Interviewer: A tryptophan stands out near the end of this target's sequence. What protein does it belong to?

Designer: An RNA polymerase sigma factor 70 region 4 type 2 domain-containing protein from an unclassified Leifsonia, possibly just one domain of it. The binder is a nanobody. Every structure here, like every gain, loss or neutral effect, is computed rather than measured.

Interviewer: The target sequence is: MDTVDKLTVRKAFATLPDRWRTVLWYSEVEGMGATEIAGKLDITPAAAAMLTYRARQGLRRAWHAAASD

The starting nanobody is: QVQLVESGGGVVQPGRSLRLSCAASGSIFFISIMGWYRQAPGKQRELVASIRSGSGRTNYADSVKGRFTISRDNSKNTMYLQMNSLKPEDTAVYYCYAEESSLLKIVGGEYYDYWGQGTQVTVSS

A model of the two together, with the target as the first chain:
């Protein structure tokens, strides 16, 4: 199992669309759940959960691309 | 890896003030929460105060509300605990604490809590 390089994760995060960075910040740094995020973004909790899911997949893709380089 | 270094502890009389500092260095981009815990002899370690790195939201133990203030100076990567109106029951070792965000978990990485070495605060006549 490869050690995750924190600098590479930071770079990958920086490449994401603003909307994805925002929702990941709310969920992972601010510790918000879908209901709180929904309130912040004026969307439904289901939409917030889906957006968070897409943003997480986006980070994984960006990480994989940066790590293979 | 994150290093936390506390300072500012000491011996003071009841009713006086102290200001604790915690300087953070290393890979601090991923730190989501910083805070202070304390442990008095024979007691369990308890949360005193915490602050979120992004929003600045604070949380305080009931026993210190209105007397203690946590703050952060981003330019110095330093967190402070201003302790006013100190009481003998505030006597404890105070530990700086930092928690990594779960961003690293998303890509399968480990994330950790970090602790300082502790600084003694003694409130005595």
């Amino acid at each position: 199992m490869d050690t995750v390089d924190k600098l590479t994760v930071r770079k990958a995060f920086a490449t994401l669309p603003d909307r994805w960075r925002t929702v990941l910040w709310y969920s992972e740094v601010e510790g918000m759940g879908a209901t709180e995020i929904a309130g912040k973004l004026d969307i439904t909790p289901a939409a917030a959960a889906m957006l968070t899911y897409r943003a997480r997949q986006g980070l994984r893709r960006a990480w994989h691309a940066a790590a293979s380089d | 890896q994150v290093q936390l270094v506390e300072s500012g502890g000491g011996v003071v009389q009841p009713g006086r003030s102290l200001r604790l500092s915690c300087a953070a260095s290393g890979s601090i981009f991923f730190i989501s929460i910083m805070g202070w815990y304390r442990q008095a002899p024979g007691k369990q370690r308890e949360l005193v105060a915490s602050i979120r790195s992004g929003s600045g939201r604070t949380n305080y133990a009931d026993s210190v509300k209105g007397r203690f203030t946590i703050s952060r100076d981003n330019s110095k990567n330093t967190m402070y605990l201003q302790m006013n109106s100190l009481k003998p029951e505030d006597t404890a070792v105070y530990y700086c604490y930092a928690e990594e965000s779960s961003l690293l978990k998303i890509v399968g990485g480990e994330y950790y809590d970090y602790w300082g070495q502790g600084t003694q605060v003694t409130v005595s006549s």

Numbering runs sequentially along each chain, with no antibody scheme. How do they meet?

Designer: The binder's CDR3 loop lies against helices bearing that tryptophan, Trp63, along with Val9, Glu28 and Arg60. CDR1 meets the target around Arg10 and Phe13, and CDR2 around Glu30 and Glu36. Each variant is compared with the parent sequence, meaning the best design so far.

Interviewer: What happens in CDR3 with leucine in place of Gly108 and lysine in place of Glu110?

Designer: The predicted effect is positive, and both swaps carry forward. Glycine only grazes target Val4, whereas leucine rests against Asp5, Val9 and Trp63. Position 110 goes from no lasting contact to brushing target Met1. Covering that largely nonpolar patch plausibly helps, but the swaps' contributions cannot be separated.

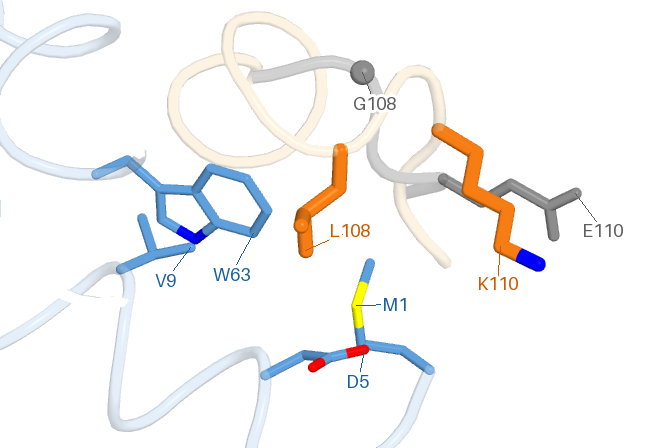
Leu108 and Lys110 near target Met1, Asp5, Val9 and Trp63, with old side chains gray, new ones orange and target residues blue. Dashes in these pictures mark polar contacts in a single prediction; the text goes by what most predictions agree on, which may be fewer bonds.

Interviewer: And aspartate in place of Ile106, with phenylalanine in place of Tyr112?

Designer: That variant is far inferior by the score, with no reliable pose. In the parent, Tyr112 touches target Met1, while Ile106 nestles among Glu28, Arg56, Leu59 and Arg60, its backbone hydrogen-bonding to Arg60. Burying a carboxylate there could be costly, though either swap may contribute.

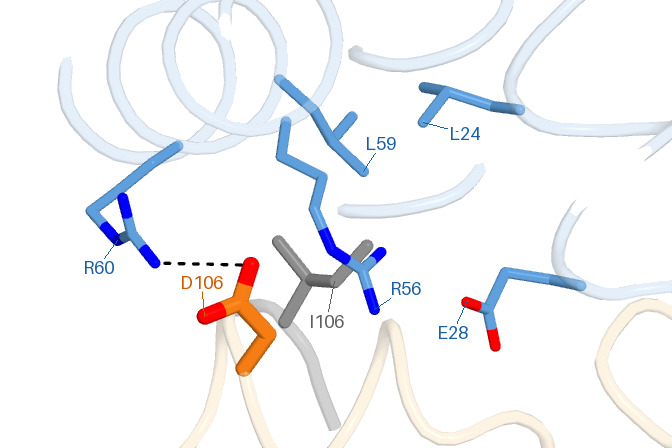
Aspartate in place of Ile106, near target Glu28, Arg56, Leu59 and Arg60.

Interviewer: What about tyrosine in place of Phe29 in CDR1, and valine in place of Ser101 in CDR3?

Designer: The predicted effect is negative. Phe29 normally leans on target Arg10, and Ser101 lightly touches Glu28 and Val29. Both replacements add bulk, but their placement is too uncertain to blame either.

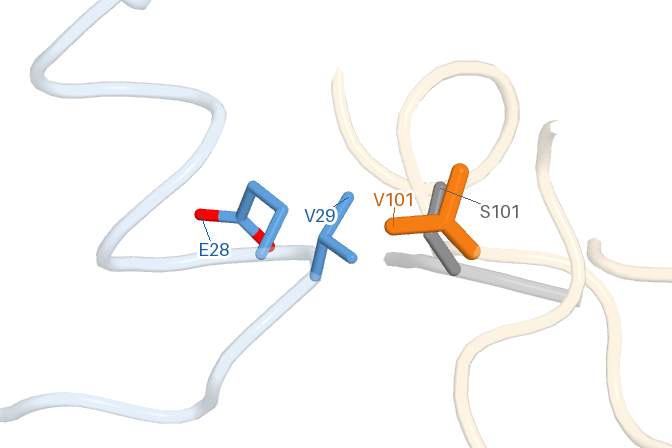
Valine in place of Ser101, beside target Glu28 and Val29.

Interviewer: Isoleucine in place of Tyr112?

Designer: It is predicted to bind more weakly, and its position on the target is uncertain. A branched side chain may not reproduce the flat ring's contact with target Met1.

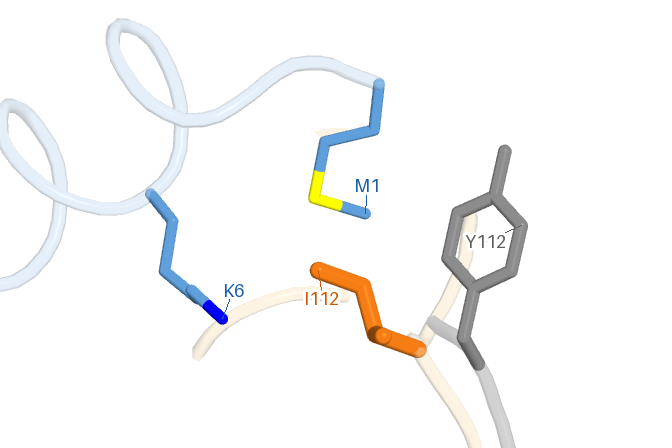
Isoleucine in place of Tyr112, near target Met1 and Lys6.

Interviewer: How does threonine in place of Ile106 fare?

Designer: The predicted effect is strongly negative, with no dependable pose. Threonine keeps isoleucine's branching but is smaller and polar. This lone swap suggests that the pocket formed by target Leu59 and the hydrocarbon stems of Glu28, Arg56 and Arg60 needs nonpolar filling, which also fits the aspartate result.

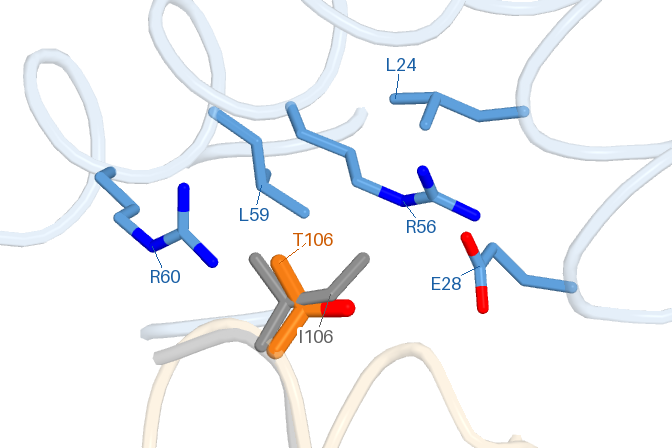
Threonine in place of Ile106, among target Glu28, Arg56, Leu59 and Arg60.

Interviewer: Staying in CDR3, valine in place of Leu104?

Designer: It is inferior by the score. Leucine lies against target Lys6 and Val9. The shorter valine may fall short of them, although the model cannot place this variant with confidence.

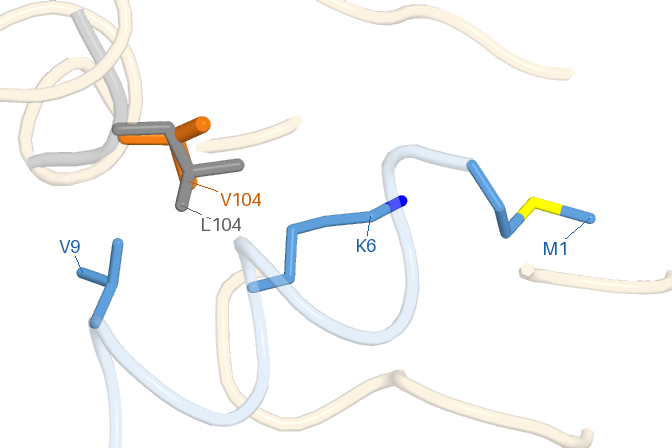
Valine in place of Leu104, near target Lys6 and Val9.

Interviewer: Suppose we have arginine in place of both Ser102 and Leu103.

Designer: The nanobody is predicted to bind much more weakly, and no convincing pose emerges. Ser102 hydrogen-bonds to target Glu28, including a backbone-to-backbone link, while Leu103 sits against Phe13, Leu24 and Glu28. Despite the nearby glutamate, long, charged side chains probably suit this close, partly greasy fit poorly.

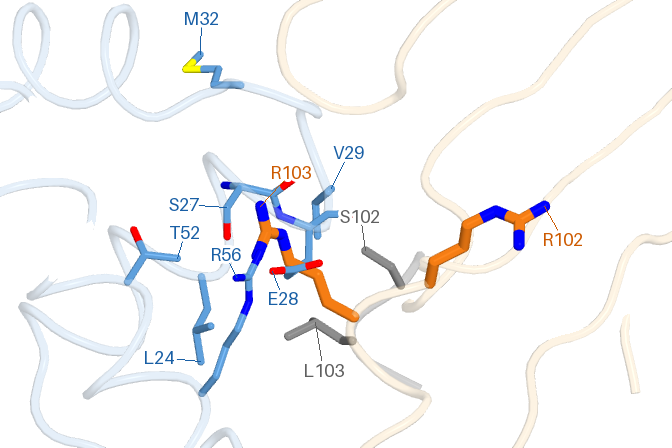
Arg102 and Arg103 laid onto the parent's pose, near target Leu24, Glu28 and Val29.

Interviewer: And phenylalanine in place of Leu104?

Designer: This one is predicted to bind more tightly and becomes the parent sequence. The ring meets the same target residues, Lys6 and Val9, perhaps covering them more fully, consistent with valine's decline. CDR1 also shifts: Phe29 trades target Arg10 for Trp25, and Phe30 leaves Lys6 and Val9 for Phe13 and Trp25.

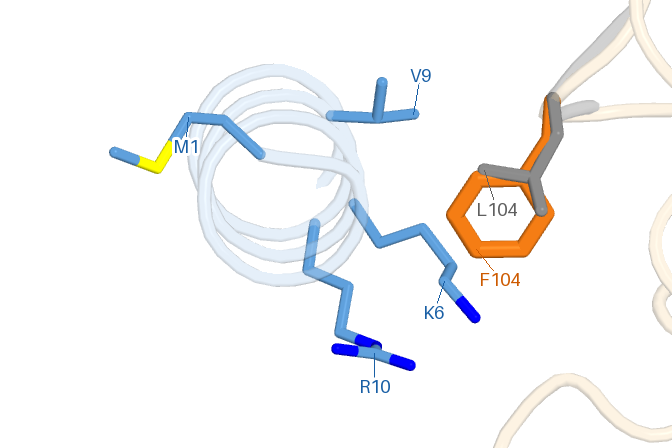
Phenylalanine in place of Leu104, near target Lys6, Val9 and Arg10.

Interviewer: What comes of leucine in place of Phe30, with aspartate in place of Val107?

Designer: A large negative effect is predicted, and the pose is unresolved. Phe30 contacts target Arg10, Phe13 and Trp25, while Val107 tucks against Val9, Leu59, Arg60 and Trp63. Losing the ring, putting charge in a hydrophobic patch, or both could be responsible.

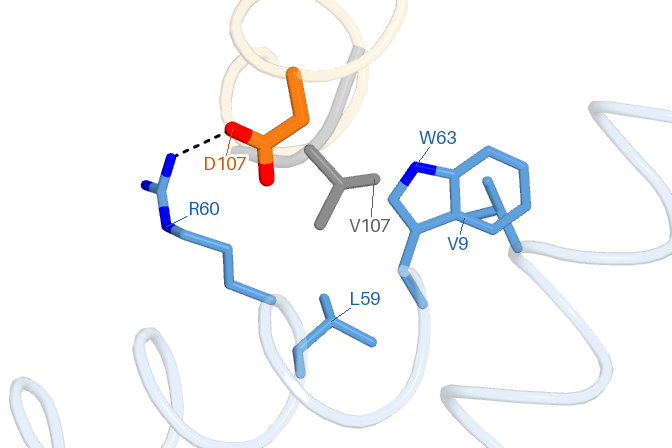
Aspartate in place of Val107, among target Val9, Leu59, Arg60 and Trp63.

Interviewer: In CDR1, tyrosine in place of Ser32?

Designer: By the score, it is greatly inferior. Serine fits against target Val29, but tyrosine merely skims Val29 and Gly31. Binder Phe29 moves from Trp25 to Lys6 and Leu7, and CDR2 loses contacts with Glu30 and Glu36. The ring seems to push the binder out of position.

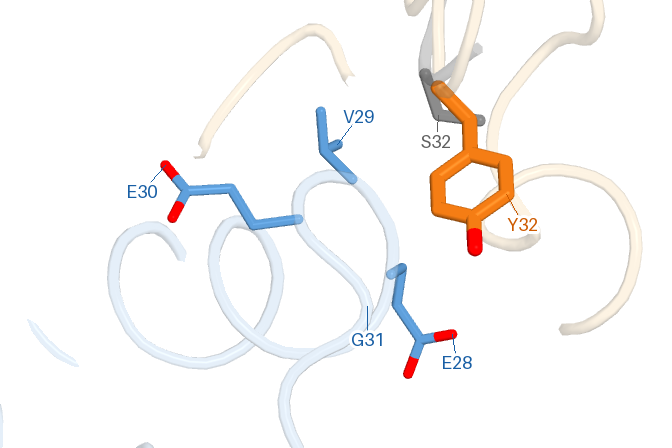
Tyrosine in place of Ser32, beside target Val29 and Gly31.

Interviewer: In CDR2, tryptophan in place of Arg52 and arginine in place of Gly54?

Designer: The predicted effect is about neutral, so the parent stays. Tryptophan gives up arginine's hydrogen bond to the target's Val29 backbone, keeps contact with Glu30 and adds Gly31. The new arginine lies along Trp25 and Glu30, where glycine only brushes Glu30. Gains and losses may cancel.

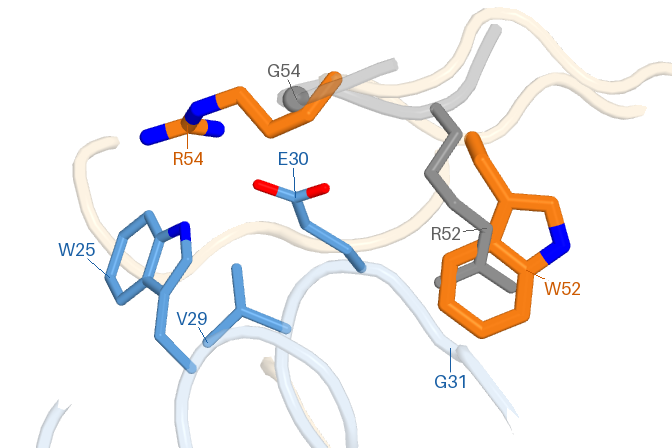
Trp52 and Arg54 near target Trp25, Val29, Glu30 and Gly31.

Interviewer: Alanine in place of Ser101?

Designer: It is predicted to bind far more weakly. Alanine still touches target Val29, so its own contact doesn't explain the drop. However, binder Leu103 loses Leu24, and Ile106 loses both Leu59 and its hydrogen bond to Arg60. The serine hydroxyl, also absent in the valine variant, may help position CDR3.

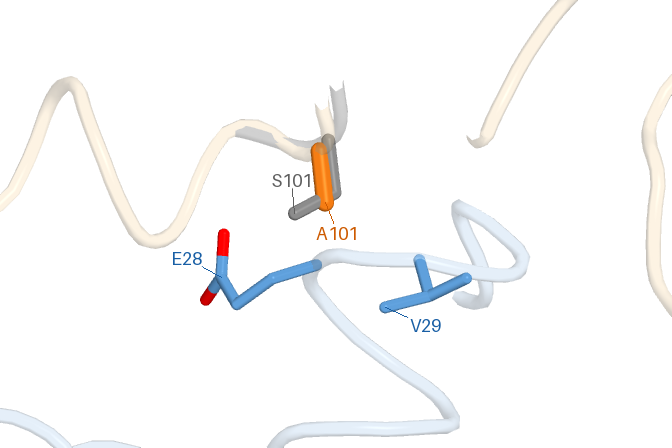
Alanine in place of Ser101, beside target Glu28 and Val29.

Interviewer: What about asparagine in place of Arg57?

Designer: The score is essentially unchanged, and arginine stays. Its salt bridge to target Glu36 disappears, and asparagine finds no steady partner. That bridge apparently adds little, perhaps because water competes for the charges.

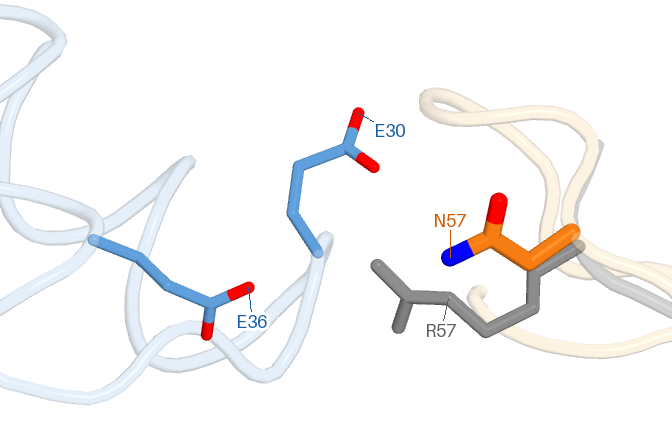
Asparagine in place of Arg57, near target Glu30 and Glu36.

Interviewer: Also in CDR2, histidine in place of Ser55?

Designer: That variant is superior by the score and becomes the parent sequence. Serine hardly reaches target Glu30, while histidine extends to Met32 and Lys40. Its polar ring seems suited to this mixture of greasy and charged neighbors. Binder Ser101 also settles against Glu28.

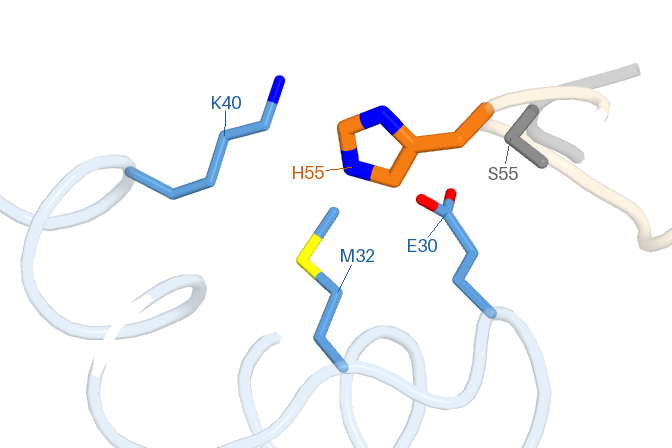
Histidine in place of Ser55, near target Glu30, Met32 and Lys40.

Interviewer: And phenylalanine in place of Ser32?

Designer: The predicted effect is sharply negative. Contact with target Val29 remains, but binder Arg52 loses its packing against Glu30, and Ser101 against Glu28. Taken with tyrosine, this points to too little room for a ring, with or without a hydroxyl.

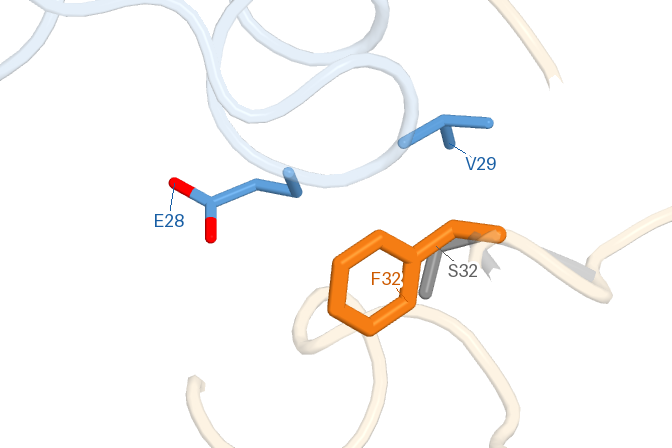
Phenylalanine in place of Ser32, beside target Glu28 and Val29.

Interviewer: In CDR3, aspartate in place of Glu100 and glutamine in place of Leu108?

Designer: Much weaker binding is predicted. Aspartate forms a salt bridge with target Lys6, which glutamate only skirts in the parent. Yet glutamine keeps Trp63 while losing Asp5 and Val9, and binder Val107 slips off Val9 and Arg60. Lost nonpolar contact may outweigh the bridge, though neither swap is isolated.

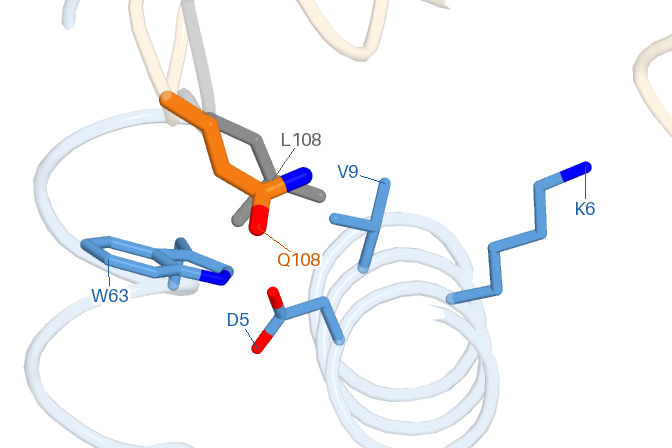
Glutamine in place of Leu108, near target Asp5, Val9 and Trp63.

Interviewer: What about lysine in place of Glu99, with isoleucine in place of Leu103?

Designer: Together they are predicted to bind more tightly, and both are kept. Neither residue at 99 has a lasting target contact. Isoleucine retains target Phe13, Glu28 and Leu59 but lets go of Leu24. Binder Phe29 gains Arg10 and Phe13, and Ser101 now hydrogen-bonds to the Glu28 backbone. The loops may seat better, but neither swap can take sole credit.

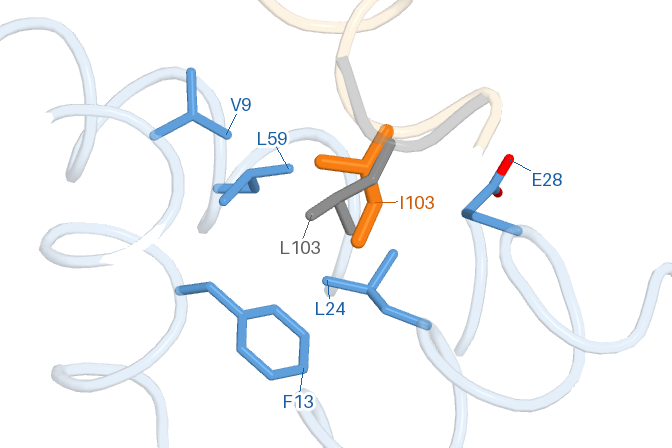
Isoleucine in place of Leu103, near target Phe13, Leu24, Glu28 and Leu59.

Interviewer: Which design comes out best overall?

Designer: That last variant, carrying His55, Lys99, Ile103, Phe104, Leu108 and Lys110. It is far superior to the start by the score, with a confidently modelled interface in which Lys110 forms a salt bridge to target Asp2.

Its sequence is: QVQLVESGGGVVQPGRSLRLSCAASGSIFFISIMGWYRQAPGKQRELVASIRSGHGRTNYADSVKGRFTISRDNSKNTMYLQMNSLKPEDTAVYYCYAKESSIFKIVLGKYYDYWGQGTQVTVSS

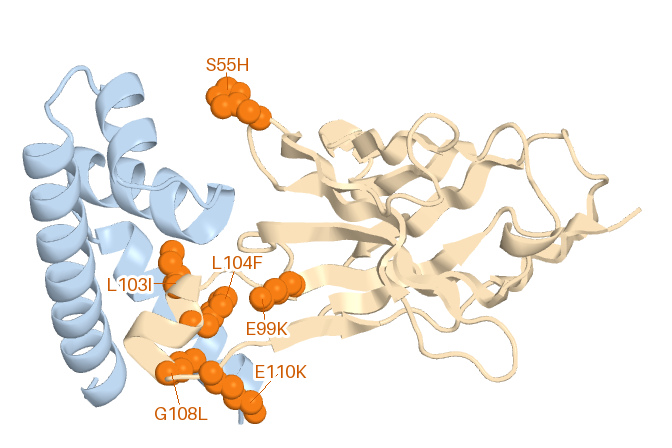
The final complex, with the target pale blue, the binder pale orange and side chains that differ from the start as orange spheres.

Interviewer: So what does this target want from a binder?

Designer: The predictions favor a nonpolar CDR3 surface: isoleucine at 103 against target Phe13, phenylalanine at 104 over Lys6 and Val9, isoleucine at 106 among Glu28, Arg56 and Arg60, and valine at 107 and leucine at 108 against Val9 and Trp63. They favor keeping serines at 101 and 102 to hydrogen-bond with Glu28, and tyrosine at 112.

In CDR1, the best model keeps phenylalanines at 29 and 30 against target Arg10, Phe13 and Trp25, and a small serine at 32 beside Val29. CDR2 appears more tolerant, with histidine preferred at 55.

The predictions argue against rings at 32, removing the hydroxyl at 101, shrinking 104, and putting polar or charged side chains into the hydrophobic contacts, especially at 106. An added salt bridge looks like a poor trade for that packing.